# Fitting a minibinder to a DUF4760 domain-containing protein

How does a small protein hold on to a surface where exposed aromatic rings lie among arginines and glutamates? The rings offer hydrophobic packing, but any charged group covered along the way loses water and needs a polar partner in return. This is the problem posed by a largely helical site on a DUF4760 domain-containing protein from Henriciella sp.

The target sequence, which may be one domain of the protein: MLNWSGNISAGDAITGLSVLLAILTFLYRNYRDNLNERRQTTFQLLSRIFEPGPVSEARITMARWIASGKTIEDDVIEDDETDRVIMYLIDFYEFTCEGAYRGVVDANLLNQESGGRMERAYIVVRNYVAAREARLTAVNEQAGLPPVKLYRYLRWFLRTKRNFDVD

The starting binder, of 82 residues: SLIDELIEKLKKKAEFYKKYFNGNVSYKIVIRKVENLLDPYVYLKTPLGIFILSIDDVFLNDDEDVDLEEDEEIEVEFDDDD

Modelled complex:
Amino acid sequence: MLNWSGNISAGDAITGLSVLLAILTFLYRNYRDNLNERRQTTFQLLSRIFEPGPVSEARITMARWIASGKTIEDDVIEDDETDRVIMYLIDFYEFTCEGAYRGVVDANLLNQESGGRMERAYIVVRNYVAAREARLTAVNEQAGLPPVKLYRYLRWFLRTKRNFDVD
Amino acid sequence: SLIDELIEKLKKKAEFYKKYFNGNVSYKIVIRKVENLLDPYVYLKTPLGIFILSIDDVFLNDDEDVDLEEDEEIEVEFDDDD
């Protein structure tokens, strides 16, 4: 049986305030922890672009292509260098942008720190992507399968966060 | 100079993120030359780990040169000494 008092003492008010502050602190910590996890994941992915490894090597190759005005036009990749850039860099950007789409990656931080880099990289490969998408879609149509969409999350990110005409 | 400008830009970026980690950040700025590209980035040593950030790509024109040889780099370290 609960016993009630109509009077609220100074001690009861202090206790009630303390409980309220504990609840608000817990809710704030949960919100902050979720936000910090997204941002930490984003920092870890951004770091992959520069730490020694195949992603960083592909980044340097892409930078050279951008500086020289190179674009990838054919729907078939015949050289190892281009294959590595697609596999390690462009596919990595797609993976990271999917993370942003799903809320695992901080999209605003990703855009701030790497959005321009991703946009310039896409300009190099956009004709290849279109050509390969068209060929694979034609193959799927012959088999009664739906059309192919390549790099849908990278293209979504560039369209929505960069206002970039991906088409 | 161009390198001093890049160091200052990277320093500003590191200081901006210092508040994000409550001031417990030291950082090292690295600028290396790879062909006609300056590759500027900053290592942030934070309580949550070491993260690497950069700025926009930097391309040297044919008539621009910097006092760096191929694959040579400049390192500048900044401690968090309050």

All structures and outcomes here are computed by a structural model, so they are plausible but untested by experiment. Each mutant is made from the running best and compared with it, beginning with the starting binder. Mutations always refer to binder residues.

## The first helix and the sheet

What does F16Y, which adds a hydroxyl to a ring in the first helix, do to the design? It is expected to reduce affinity sharply. Binder F16 only grazes the target's Q112, yet with tyrosine there the model cannot place the binder reliably. So light a contact does not explain so large a loss. The mutation is dropped.

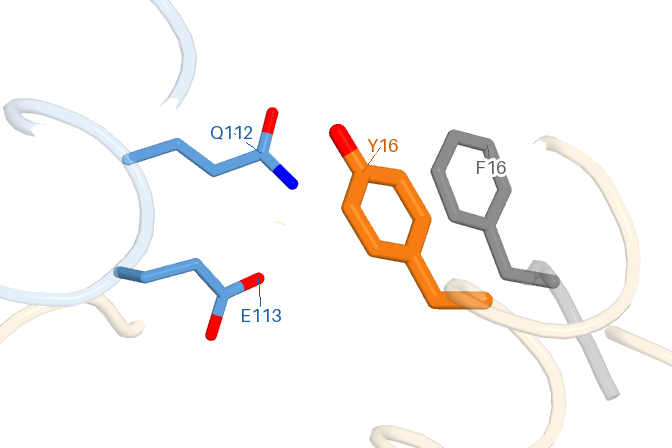
F16Y, laid onto the earlier design's pose, is shown near target Q112 and E113, with the old side chain gray, the new one orange and target residues blue. Only one of the repeated predictions is pictured each time, with dashes for its possible hydrogen bonds; the description keeps to bonds found in a majority of the models.

How does L53M+D57E fare, with a longer side chain at each position? This mutant is expected to be a much weaker binder. In the starting binder, L53 on the third strand packs against target F43 and E113, while D57 in the following loop forms a salt bridge with target R117. The mutant has no well-defined binding mode. Both replacements keep the general chemistry but add flexibility, which may loosen the fit, though neither can be blamed alone.

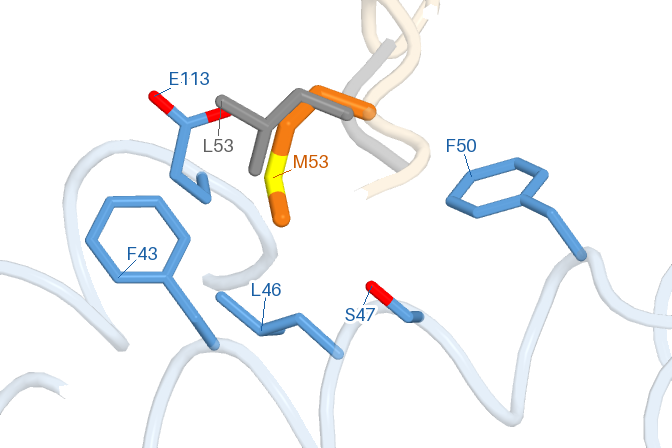
L53M is shown with target F43, L46, S47, F50 and E113.

What happens when L37A trims a side chain on the second strand? The change is predicted to be severely damaging. Binder L37 rests on target A63, and without it no dependable complex emerges. An alanine on the target offers only a methyl group, so the binder probably has to supply the reach, and a second alanine would leave a gap.

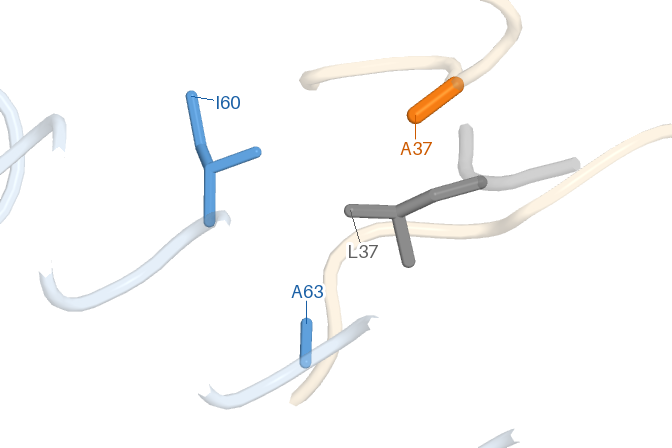
L37A is shown with target I60 and A63.

What is the effect of F21I+L53H? A steep fall in affinity is expected. Binder F21, in the loop after the first helix, and L53 both lean on target F43, and the mutant's placement becomes uncertain. The pair removes an aromatic ring from one side of F43 and brings a polar imidazole to another. Either could spoil the hydrophobic cover, and the starting binder remains the running best.

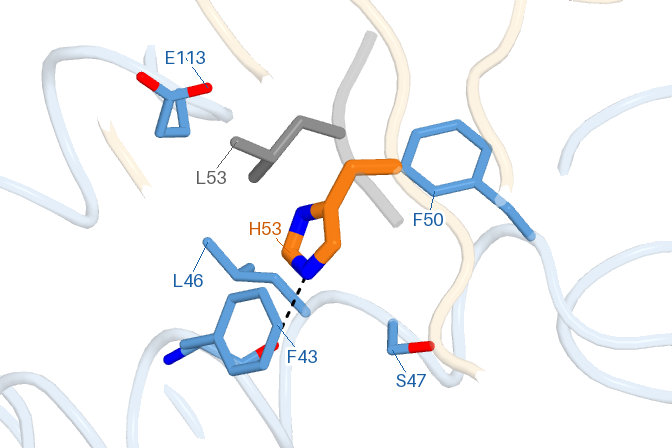
L53H is shown with target F43, L46, S47, F50 and E113.

## The charged and polar rim

How does the design respond to the two acids of R32E+I50D? They are predicted to be highly damaging together. Binder R32, on the first strand, lies near the like charge of target R59, so reversing it looks attractive on paper. Binder I50, on the third strand, only brushes target S47. The mutant nevertheless finds no settled position on the target. Aspartate is a poor strand former and could mask any benefit at position 32, but the two effects cannot be separated.

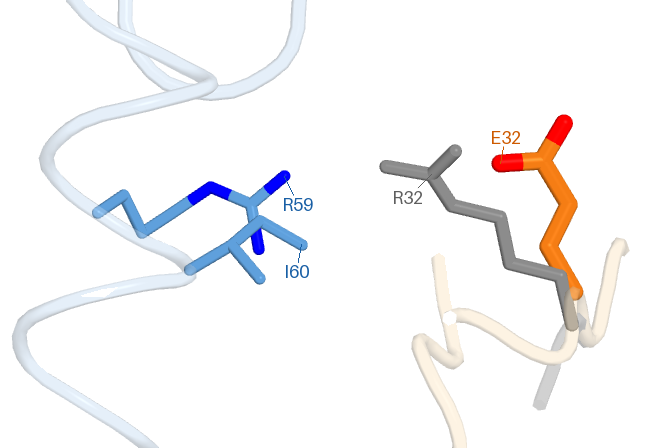
R32E is shown with target R59 and I60.

And R32L+L48M, which makes position 32 neutral? This too is expected to be a far weaker binder. Leucine removes the charge next to target R59, and methionine replaces a loop leucine that makes glancing contact with target Q40. Again the model is unsure where the binder sits, and the old contacts do not say why. Since R32 changes only alongside other residues, its own role stays open.

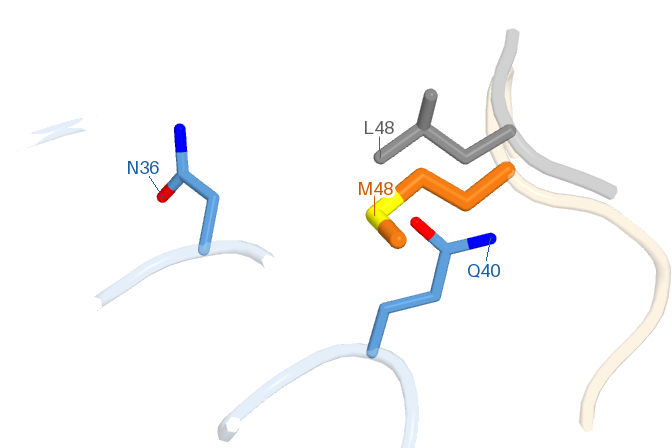
L48M, laid onto the earlier design's pose, is shown with target N36 and Q40.

What comes of E35D+L48E, a pair of loop mutations? It is expected to enhance affinity, and it becomes the running best. Binder D35 keeps the salt bridge that E35 makes with target R64, using a shorter side chain. E48 skims target Q40 just as leucine does. With the contacts essentially unchanged, the reason is a matter of inference: a shorter acid has less freedom to lose on binding, and glutamate may suit a wet, polar rim better than leucine. This mutant alone cannot divide the credit.

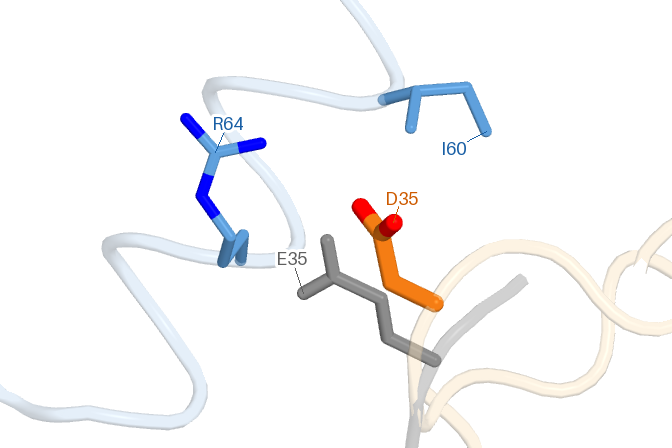
E35D is shown with target I60 and R64.

## Around the target's F43 and F50

What does F51V do on the third strand? It is predicted to be very damaging. Binder F51 lies against target F43 and Q44, and the valine mutant yields no trustworthy complex. Valine is hydrophobic and well suited to a strand, so the likely trouble is its size and shape. It cannot span the surface that a phenyl ring covers.

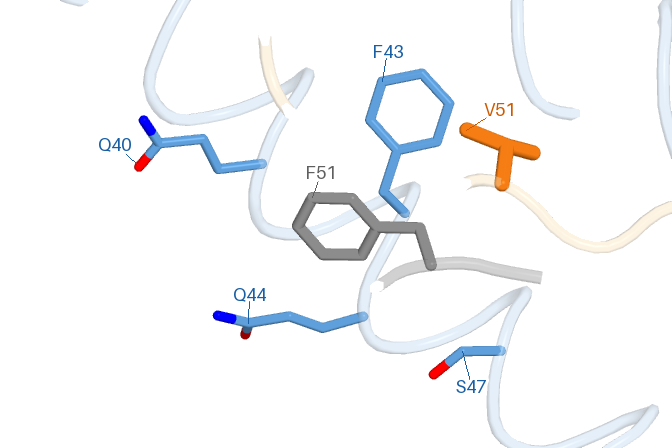
F51V is shown with target Q40, F43, Q44 and S47.

How does Y20N, in the first helix, compare with the running best? It is expected to reduce affinity greatly. Binder Y20 packs against both R39 and F43 of the target, and with asparagine the binding mode is no longer clear. A tyrosine ring can lie along an arginine side chain while also meeting another aromatic ring. A short amide probably does neither well, and it is less favorable in a helix.

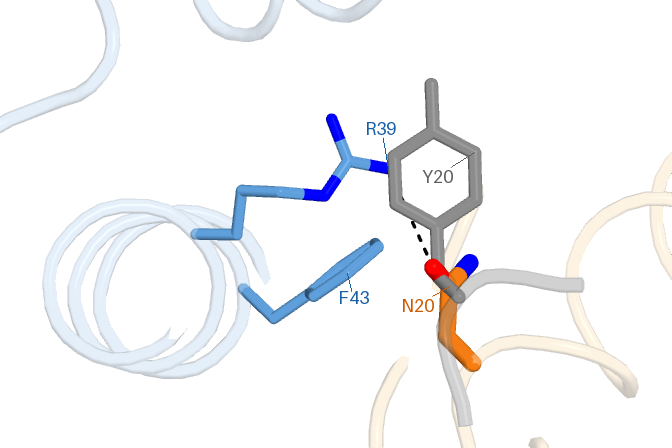
Y20N is shown with target R39 and F43.

What follows when S54G removes a side chain from the third strand? The mutant is expected to be a stronger binder and takes over as the running best. Binder S54 packs on target F50, whereas G54 makes only light contact with F50 and E113. Binder Y41, on the second strand, now packs on F50, while L53 gives up its packing on target E113. Removing the serine plausibly makes room for the target's ring to meet the tyrosine, a broader partner than a small polar side chain.

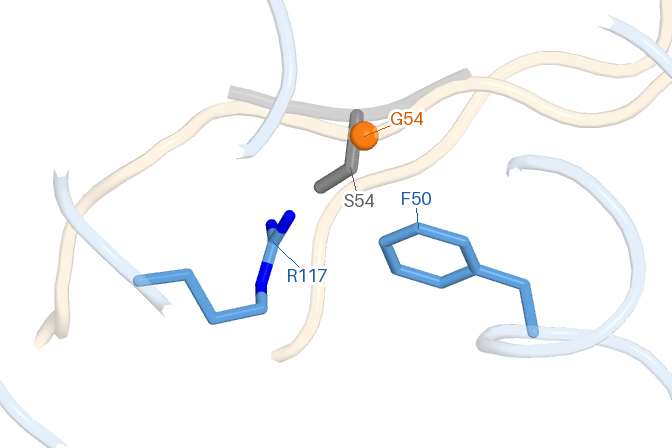
S54G is shown with target F50 and R117.

## The loops and their neighboring strands

Does E70D, which shortens a loop acid, make a difference? It is predicted to be tolerated, with essentially no change in affinity. Neither residue keeps up any contact with the target, and the charge is the same, which fits a neutral result. The running best retains E70.

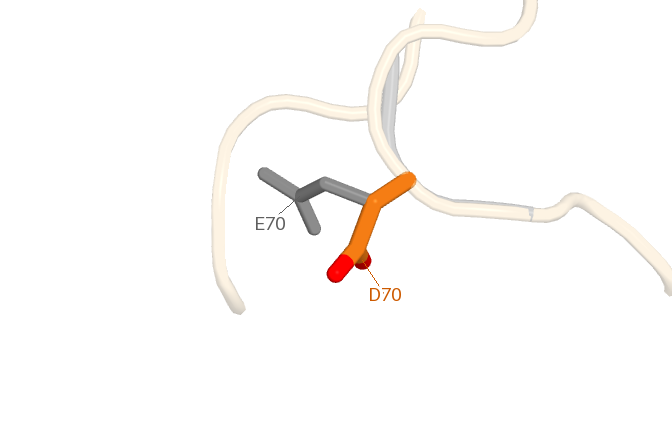
E70D is shown, with no target residue close enough to be drawn.

Where does P40Q+I50L leave the design? It is expected to be a much weaker binder. On the second strand, binder Q40 grazes target F50 as the proline does, while L50 loses the faint contact of I50 with target S47. The larger changes are elsewhere. Binder K13 stops packing on target E113, V34 leaves target I60, and R32 moves away from target R59, while binder F59 gains packing on target A63 and A67. This suggests that the binder shifts, perhaps because proline and the branched isoleucine help to shape its sheet.

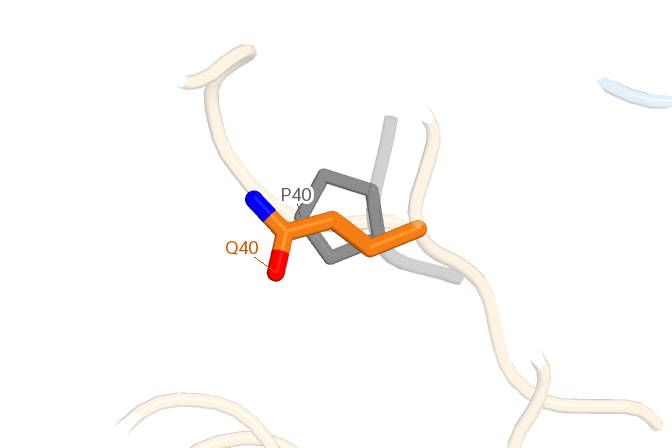
P40Q is shown, with no target residue close enough to be drawn.

What about D56H+V58L, both in the loop after the third strand? A large drop in affinity is expected. Binder D56 nestles against target E113, S114, G116 and R117 and accepts hydrogen bonds from the backbone of G115, G116 and R117. It also holds target R120 through a salt bridge and a hydrogen bond from its own backbone. H56 merely brushes G116 and R117.

Meanwhile, binder position 58 moves from target A63 and I66 to I60 and A63, and binder D39 loses its packing on I60. A new salt bridge from binder D57 to target R120 does not compensate. The lost aspartate network is the likeliest cause, although V58L may contribute.

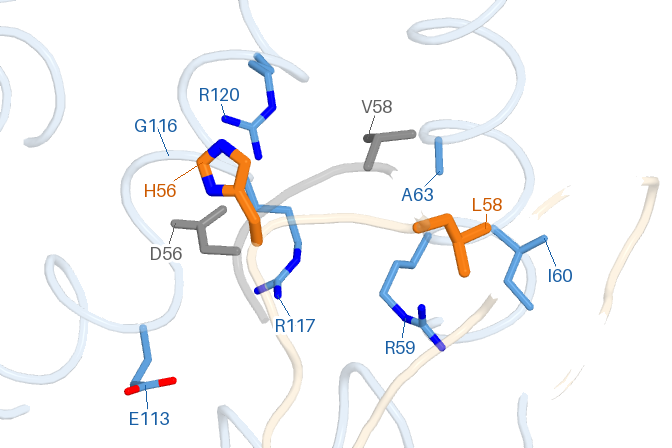
D56H and V58L are shown with target R59, I60, A63, E113, G116, R117 and R120.

How does F21I+I50Q turn out? It is predicted to be strongly damaging. Binder Q50 stays in slight contact with target S47, much like isoleucine. I21, however, fails to keep the hold that F21 has on target F43, and neighboring binder Y20 loses its packing there too. The two rings may support each other against F43. That reading fits both mutants containing F21I, but neither isolates it.

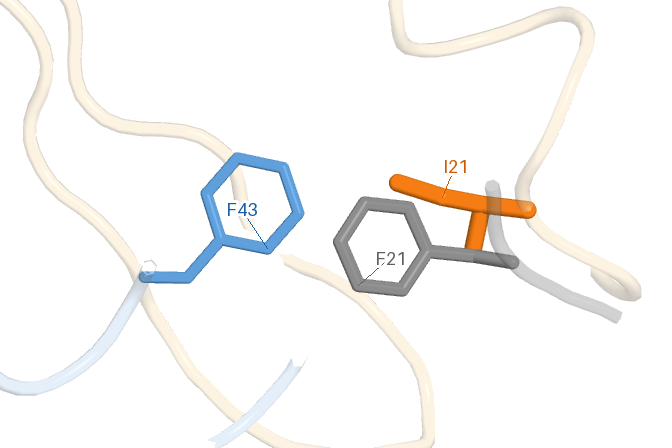
F21I is shown with target F43.

What results from exchanging two acids in D39K+D56Y? The pair is expected to reduce affinity drastically. Binder D39, on the second strand, forms a salt bridge with target R59 and packs on I60, while D56 engages the backbone around target G116 and the side chain of R120. The model finds no convincing arrangement for the mutant. Lysine would put a positive charge beside R59, and tyrosine is probably too bulky for the aspartate's niche. Either could account for the loss.

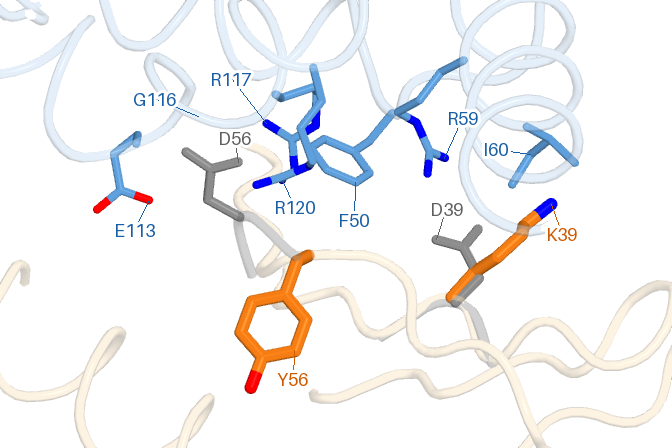
D56Y and D39K, laid onto the earlier design's pose, are shown with target F50, R59, I60, E113, G116, R117 and R120.

How do the milder substitutions of F51L+D56Q perform? This mutant is also expected to be a far weaker binder, and its position on the target is unresolved. Leucine keeps binder position 51 hydrophobic but lacks the flat face that meets target F43 and Q44. Glutamine can accept hydrogen bonds, but it is longer than aspartate and has no charge to pair with target R120. The result agrees with the other substitutions at both positions without showing which matters more.

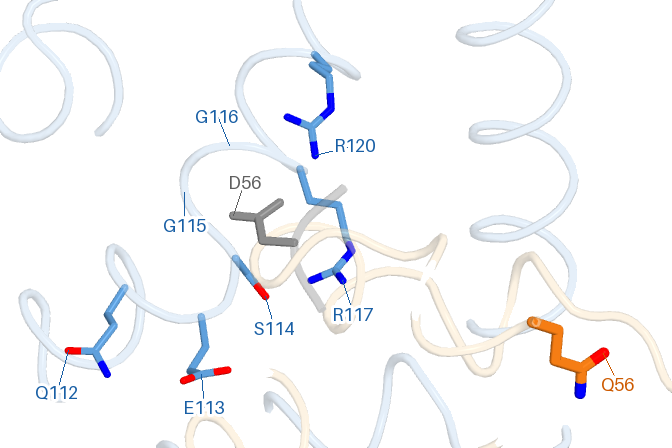
D56Q, laid onto the earlier design's pose, is shown with target Q112, E113, S114, G115, G116, R117 and R120.

What happens when E48L restores the original loop leucine? Affinity is expected to fall steeply, and the mutation is rejected. Binder E48 has only a fleeting contact with target Q40, yet without it the complex cannot be modelled reliably. Because this mutation stands alone, it shows that the predictions prefer glutamate here, and it suggests that L48E contributes to the gain from E35D+L48E. Direct contacts do not explain the preference, which may reflect solvation or attraction to a site rich in arginine.

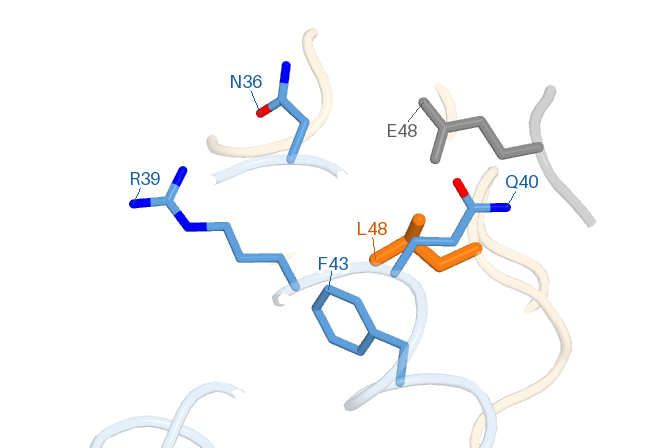
E48L, laid onto the earlier design's pose, is shown with target N36, R39, Q40 and F43.

## What the target wants from a binder

The best design overall carries E35D+L48E+S54G. It is expected to be a much stronger binder than the starting design, and its modelled interface is well defined.

Its sequence: SLIDELIEKLKKKAEFYKKYFNGNVSYKIVIRKVDNLLDPYVYLKTPEGIFILGIDDVFLNDDEDVDLEEDEEIEVEFDDDD

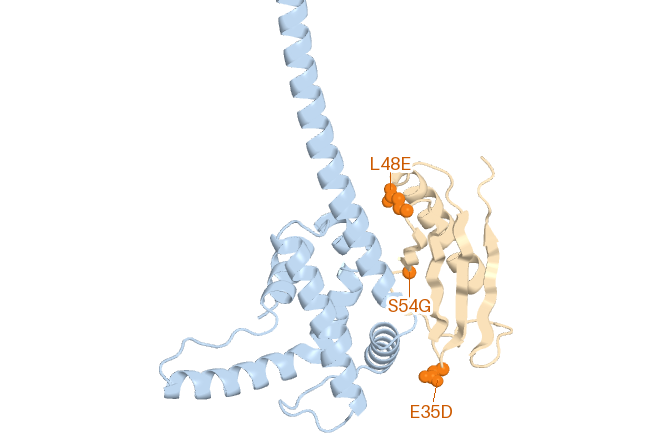
The final complex is shown with the target pale blue, the binder pale orange and the side chains that differ from the start as orange spheres.

The predictions favor a largely aromatic cover for target F43, made of binder Y17, Y20, F21 and F51 together with L53. Single mutations support keeping the large rings at positions 20 and 51. Beside this cluster, binder K13 and Y17 make polar contacts with target E113, and I52 hydrogen bonds through its backbone to target S47. At target F50, the preference is for glycine at binder position 54, with Y41 and I52 providing the packing. The target's I60, A63 and I66 are met by aliphatic side chains at binder positions 34, 37 and 58, where L37 appears to need its reach.

Acids are favored opposite the target's arginines, with binder D35 at R64, D39 at R59 and D56 at R120. D56 also fits the target backbone from G115 to R117, and every mutant that replaces it fares badly, although each carries a second mutation. At binder position 48, glutamate is favored over leucine despite its slight contact.

The predictions argue against shrinking the side chains around target F43 and A63, giving up these acids, or adding a hydroxyl to binder F16. They also suggest that a position with little direct contact should not be assumed free to change.